This site on the acyl-CoA hydrolase from Peptococcus posed a mixed chemical problem. A binder had to satisfy the backbone hydrogen-bonding groups along a strand while accommodating acidic and nonpolar side chains on that strand and the neighbouring helices.

Target sequence: MRPTELSFEIMLRPEWLNGSQTYHGGEMLKLMDELCGSLATVYDPRTYVTGFIHGVSLSGSPTVRNIIRGHATICYTTARTVAMEVTLYYRKRSELQAEEKICAHGYYVFVATDGTGPIQPYTQADGDKADRLKKDIAAYLQAAPTD

The starting design was a 94-residue minibinder: SPHSAVVEAIYLPDGNLNIRITRNDGKVYIIKIVRLLPYIQVREFRWVDDDGDTITLRLFLDGLRVVEAELRVRDKDTGRVHDYEVELRIRHAN

Co-folded model of the target and the binder:
């Protein structure tokens, strides 16, 4: 069966921190990419590359005193792509029911690079949301330069 | 228990991990994990099975080693959530 949703929990590693001892924004983007890669490959195992990153916002200041939870869901599939929504949350690791805060949110589109046939269609998409996201990404990709 | 399952963590020679879930009612799920990251402490997967039920598998890891598994099923028709009794088995394929 094909998972359509994946969550991870991690402790921050020292190499992921900036000079202010908070989570580097670039490492947040990398973790989001790794989460999406894991989801795409458990959903439909094959070779992928990251094709597009859309609408990413970074916020908050996670530290080594926080647990990071990543959450990714499939938005839509095409014959060659898996589009996913991904959110990173953080909470105090020492508190039993610590409140989660968002530190990153965005959309990643992974592109299949092998010829193993079409990606398994994701039929549970929120049709309006998936269609809007497809349109936004297509418009971005098809925009022609104008002098 | 009326809600029980065997979860097999099958380590493959190429470093990949297959998770095979066999419920006491005979339903079987297979998850192929190809991006096993050693710093992940908890990994949670969710899907809808052929009967429309929402299945959540939660794996607890120590490095690359699966040390615990939890299985939760939400019934489509009633919305009731059942936490299954899980027997975890570790296997290494040749």
């Amino acid at each position: 069966m094909r998972p359509t949703e994946l969550s991870f929990e991690i402790m921050l590693r020292p190499e992921w921190l900036n000079g202010s001892q908070t989570y580097h924004g670039g490492e947040m983007l990398k973790l989001m990419d790794e989460l999406c890669g894991s989801l795409a490959t458990v959903y439909d195992p094959r070779t992928y590359v990251t094709g597009f990153i859309h609408g990413v916002s970074l916020s908050g200041s996670p530290t080594v005193r926080n647990i990071i939870r990543g959450h990714a869901t499939i938005c839509y599939t095409t014959a060659r792509t898996v589009a996913m929504e991904v959110t990173l949350y953080y909470r105090k690791r020492s508190e039993l029911q610590a409140e989660e805060k968002i530190c990153a949110h965005g959309y990643y589109v992974f592109v299949a690079t092998d010829g193993t046939g079409p990606i398994q269609p994701y039929t549970q998409a929120d049709g309006d949301k998936a269609d809007r996201l497809k349109k936004d990404i297509a418009a971005y990709l098809q925009a022609a330069p104008t002098d | 228990s009326p809600h029980s399952a065997v979860v097999e963590a099958i380590y493959l020679p190429d470093g990949n991990l297959n998770i095979r879930i066999t419920r006491n009612d005979g339903k079987v799920y297979i998850i192929k994990i190809v991006r096993l990251l050693p710093y992940i402490q908890v990994r949670e997967f969710r899907w809808v099975d052929d009967d429309g039920d929402t299945i959540t598998l939660r794996l607890f890891l120590d490095g690359l080693r699966v040390v615990e598994a939890e299985l939760r099923v939400r019934d489509k028709d009633t919305g009731r959530v059942h936490d299954y009794e899980v027997e975890l088995r570790i296997r290494h394929a040749n």

Its fourth strand paired with the target between T4 and E9, while its third strand and the connecting loop covered the adjacent surface. All structures and binding effects were computed, and none was measured.

The first candidate changed F to K at position 45 of the starting design, the initial reference. The ring, on the fourth strand, had rested against target P3, L6 and V42. The prediction was a far worse binder. No reliable pose emerged, but a charged amine was presumably a poor match for that nonpolar patch.

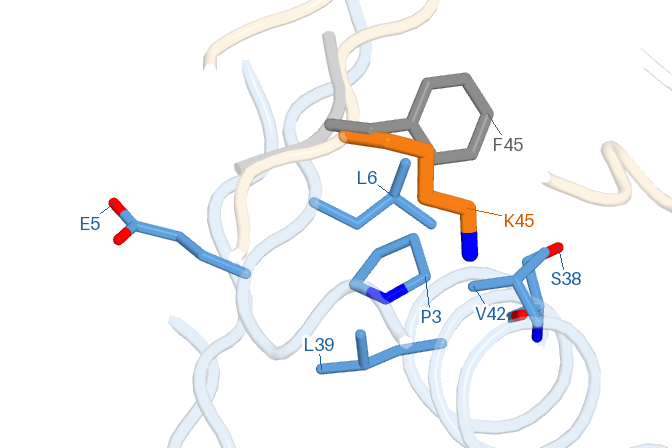
F to K at position 45, overlaid on the earlier pose near target P3, L6 and V42, with the old side chain gray, the new one orange and target residues blue. These views use one predicted model apiece and draw its polar contacts as dashes; the text follows the consensus of the predictions, so the two can differ.

R to H at position 35 altered a loop residue that lay against target G37. In this variant, the modelled association was weaker than in the reference. Histidine only grazed target S38, suggesting that it lacked arginine's reach to the helix.

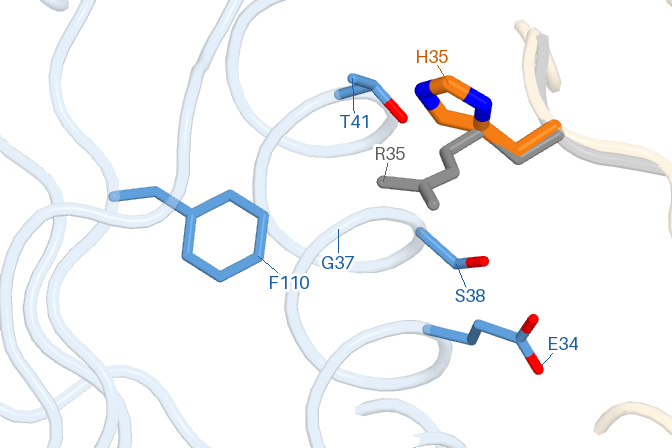
R to H at position 35, near target E34, G37 and S38.

V to N at position 48 replaced a fourth-strand residue in marginal contact with target M1 and Q124. Next to the reference, this candidate was predicted to bind worse. Asparagine still brushed Q124, so the contacts explained little, although its lower preference for strands may have mattered.

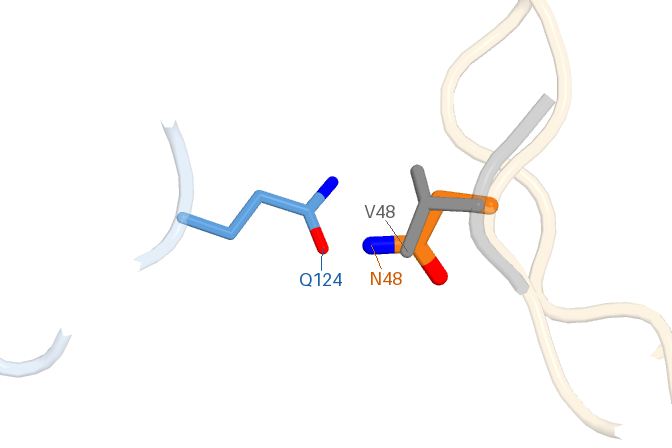
V to N at position 48, near target Q124.

Q to I at position 41 changed a fourth-strand residue that shared a backbone hydrogen bond with target E9 and leaned on M11. Computed binding went up, and this candidate became the reference. Isoleucine kept both contacts and added packing against E9. Its branched, nonpolar side chain probably suited both the strand and the nearby methionine.

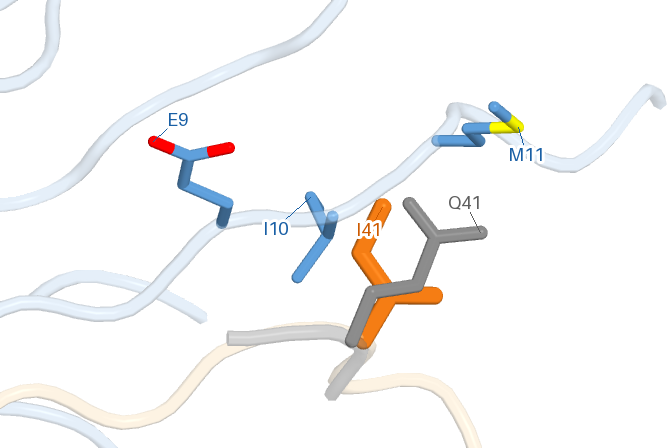
Q to I at position 41, beside target E9, I10 and M11.

One candidate combined I to L at position 31 with Y to F at position 39. In the reference, third-strand I31 touched target M1, P3 and V42, and loop residue Y39 touched target I10 and W16. The pair was predicted to make a much poorer binder. L31 retained only P3, while F39 kept both partners. Elsewhere, binder E44 gained contact with target S7, but R35 lost a salt bridge to target E34 and contact with S38, and binder R43 left target F8. Neither substitution could be blamed separately.

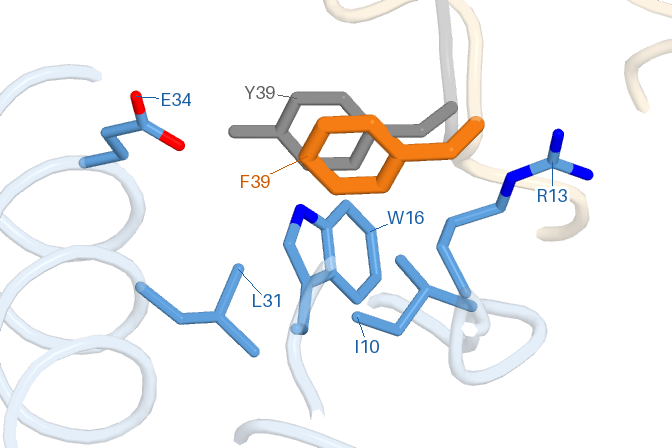
Y to F at position 39, near target I10, W16 and E34.

V to I at position 42 enlarged a fourth-strand residue that met target E9 through both packing and a backbone hydrogen bond. The modelled association was about as strong as in the reference, so valine stayed. Isoleucine made the same contacts, while binder I41 lost target M11. The extra carbon apparently found nothing useful to cover.

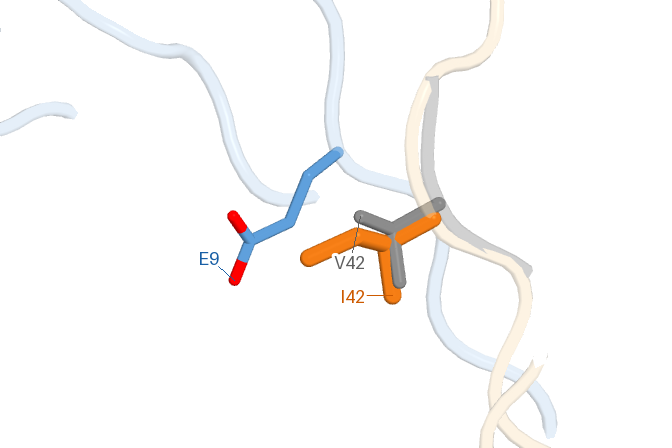
V to I at position 42, beside target E9.

I to Q at position 30 replaced a third-strand residue that only skimmed target M1. This candidate and the reference were predicted to bind about equally well, and the substitution was not kept. Glutamine's contact was just as faint, consistent with a peripheral position.

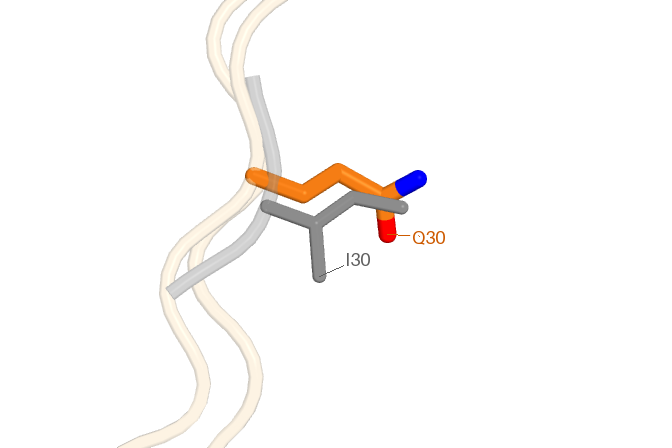
I to Q at position 30, with no target residue close enough to draw.

E to H at position 44 changed a fourth-strand residue whose backbone paired with target S7. Computed binding fell sharply against the reference. Histidine kept the pairing and added packing on S7, and binder Y39 gained a hydrogen bond to target E34. However, binder R35 lost its E34 salt bridge and S38 contact, and binder R43 lost target F8. The cost may have lain in this wider rearrangement.

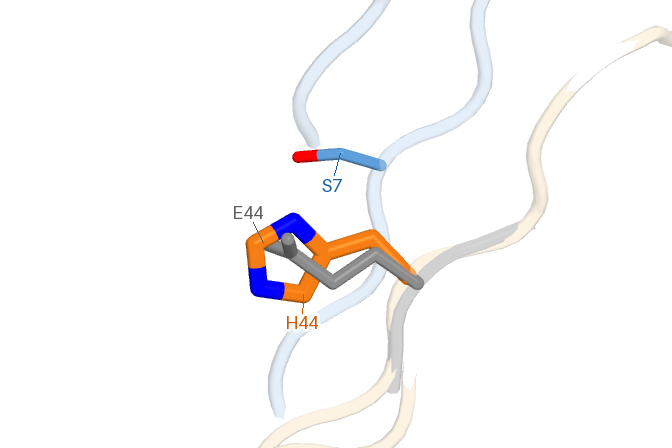
E to H at position 44, beside target S7.

E to F at position 44 replaced the same glutamate opposite target S7. The result was probably a worse binder, according to the calculation. Phenylalanine preserved the backbone bond and lay across target E5, L6 and S7, while binder Y39 again bonded to target E34. These added contacts did not explain the decline. Since both rings fared poorly, the position may have preferred glutamate's charge or flexibility.

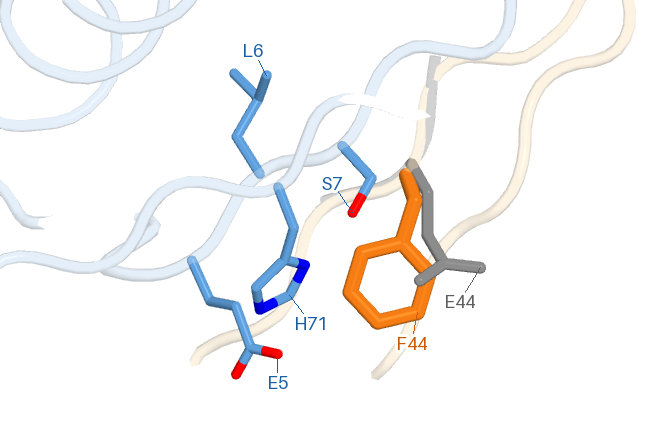
E to F at position 44, near target E5, L6, S7 and H71.

Y to L at position 29 removed a third-strand ring that rested on target M1. The predicted association was about as strong as in the reference, which stayed unchanged. Leucine scarcely reached M1, and binder I31 also lost its packing there, suggesting that these contacts with the target's terminus contributed little.

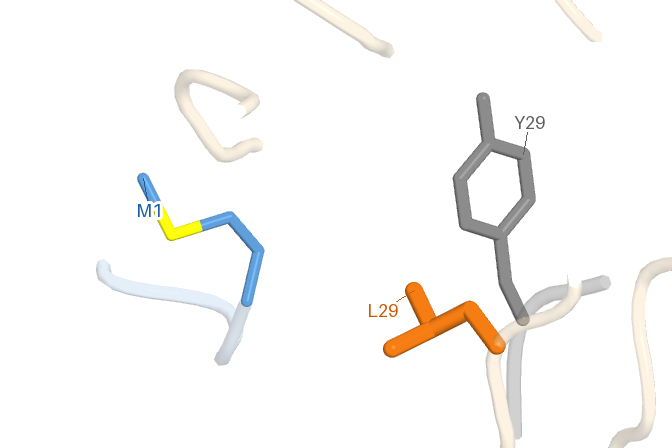
Y to L at position 29, near target M1.

I to G at position 33 removed a third-strand side chain that only grazed target V42. Next to the reference, this candidate was predicted to bind better, and G33 was carried forward with I41. Glycine lightly touched target T41 and V42, and binder Y39 gained a hydrogen bond to target E34. Binder V34 lost target T41, while R35 lost its salt bridge to target E34 and its packing on S38, so that bridge appeared dispensable. Glycine may have let the adjoining loop settle differently, but the contacts gave no clear explanation.

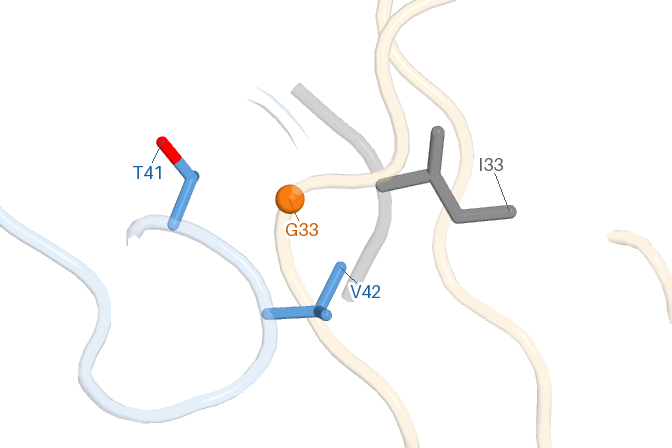
I to G at position 33, near target T41 and V42.

R to K at position 46 changed a fourth-strand residue that formed backbone bonds with target T4 and E5, besides packing and a salt bridge with E5. Computed binding was essentially flat, and the reference stood. Lysine kept the backbone bonds and packing without the salt bridge, and binder Y39 lost its bond to target E34. Strand pairing probably mattered more here than charge pairing.

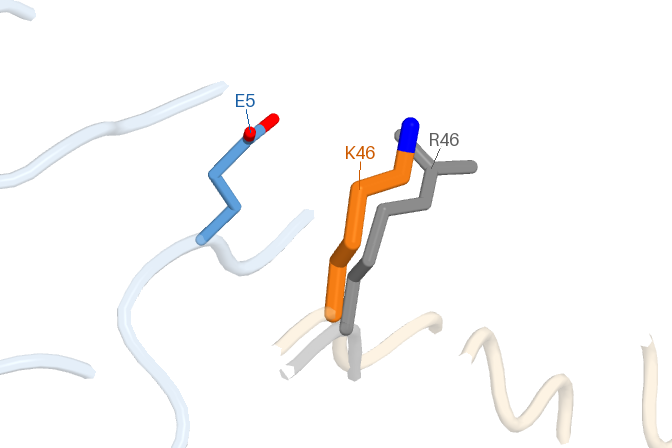
R to K at position 46, beside target E5.

Another candidate joined R to M at position 43 with R to K at position 46. Fourth-strand R43 had only brushed target S7, F8 and S38, while binder R46 held target T4 and E5. The prediction was a far better binder, and both substitutions entered the reference. M43 settled against target F8, K46 again lacked the salt bridge, and binder F45 lost target V42. Because K46 alone had been neutral, methionine probably drove the gain, though it was never tried by itself. A flexible, uncharged side chain plausibly fitted beside the aromatic ring without the cost of stripping water from arginine.

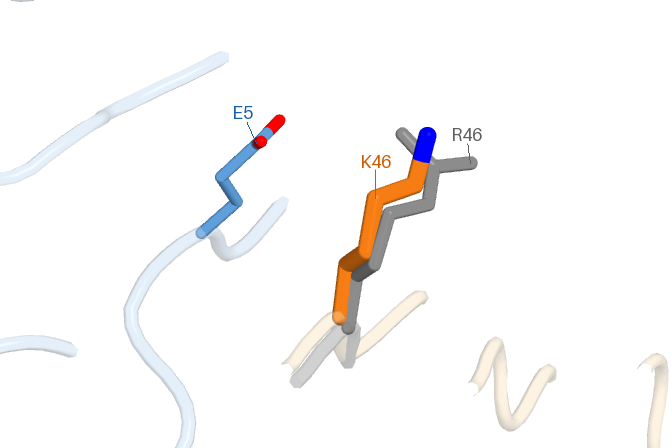
R to K at position 46 in the paired substitution, beside target E5.

L to F at position 37 enlarged a loop residue in faint contact with target E34. The modelled association was about as strong as in the reference, so leucine stayed. The ring packed against target F8 and E34, but the extra coverage brought no evident benefit.

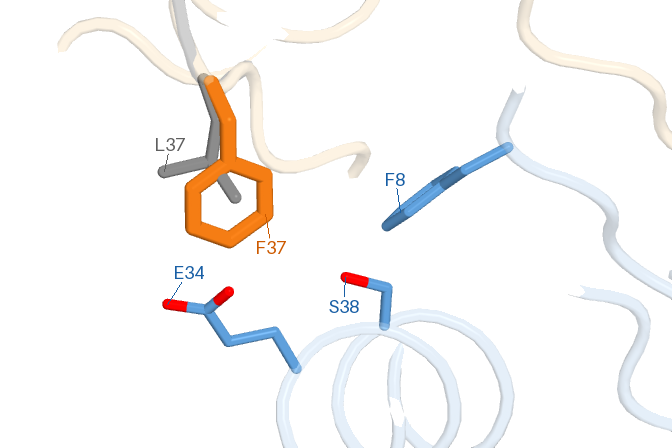
L to F at position 37, near target F8, E34 and S38.

D to A at position 50 removed a charge from a loop residue with no persistent target contact. This candidate was expected to bind about as well as the reference and was not kept. Alanine found no steady partner either, as suited a position outside the interface.

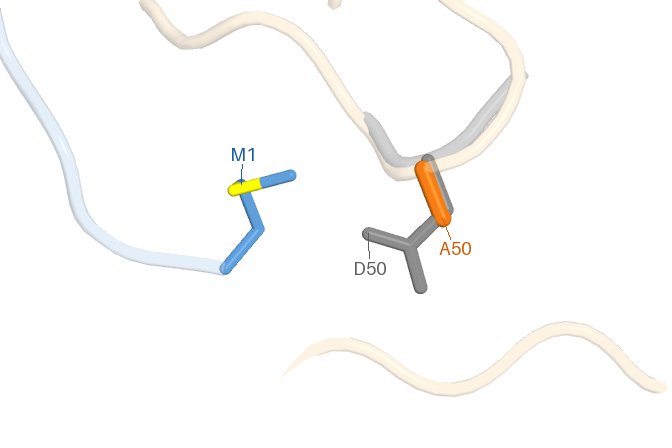
D to A at position 50, with target M1.

The best design therefore carried I to G at position 33, Q to I at position 41, R to M at position 43 and R to K at position 46. Its interface was confidently modelled, and it was predicted to bind far better than the start.

Final sequence: SPHSAVVEAIYLPDGNLNIRITRNDGKVYIIKGVRLLPYIIVMEFKWVDDDGDTITLRLFLDGLRVVEAELRVRDKDTGRVHDYEVELRIRHAN

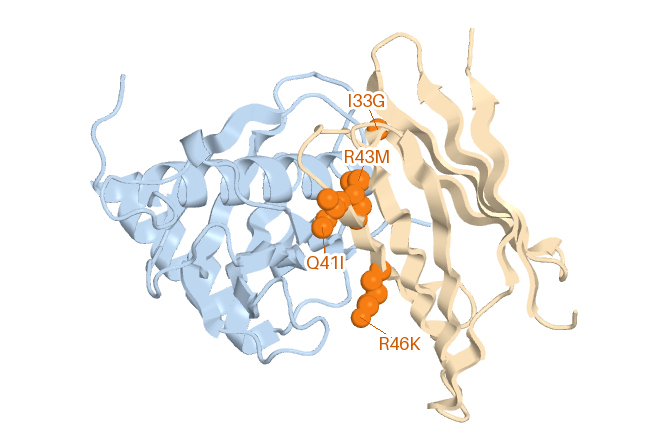
The final complex, with the target pale blue, the binder pale orange and side chains that differ from the start as orange spheres.

Overall, the predictions favored a binder strand at positions 41 to 46 whose backbone paired with target T4, E5, S7 and E9. Its preferred nonpolar side chains were isoleucine at 41 against target E9 and M11, methionine at 43 against F8, and phenylalanine at 45 against P3 and L6. Glutamate did best at binder position 44, while 42 accepted valine or isoleucine and 46 accepted arginine or lysine. Around this strand, the favored design kept I31 on target P3 and V42, Y39 on target I10 and W16, and I40 on target F8, with glycine at 33. The predictions argued against lysine at 45, histidine or phenylalanine at 44, histidine at 35, asparagine at 48, and L31 combined with F39.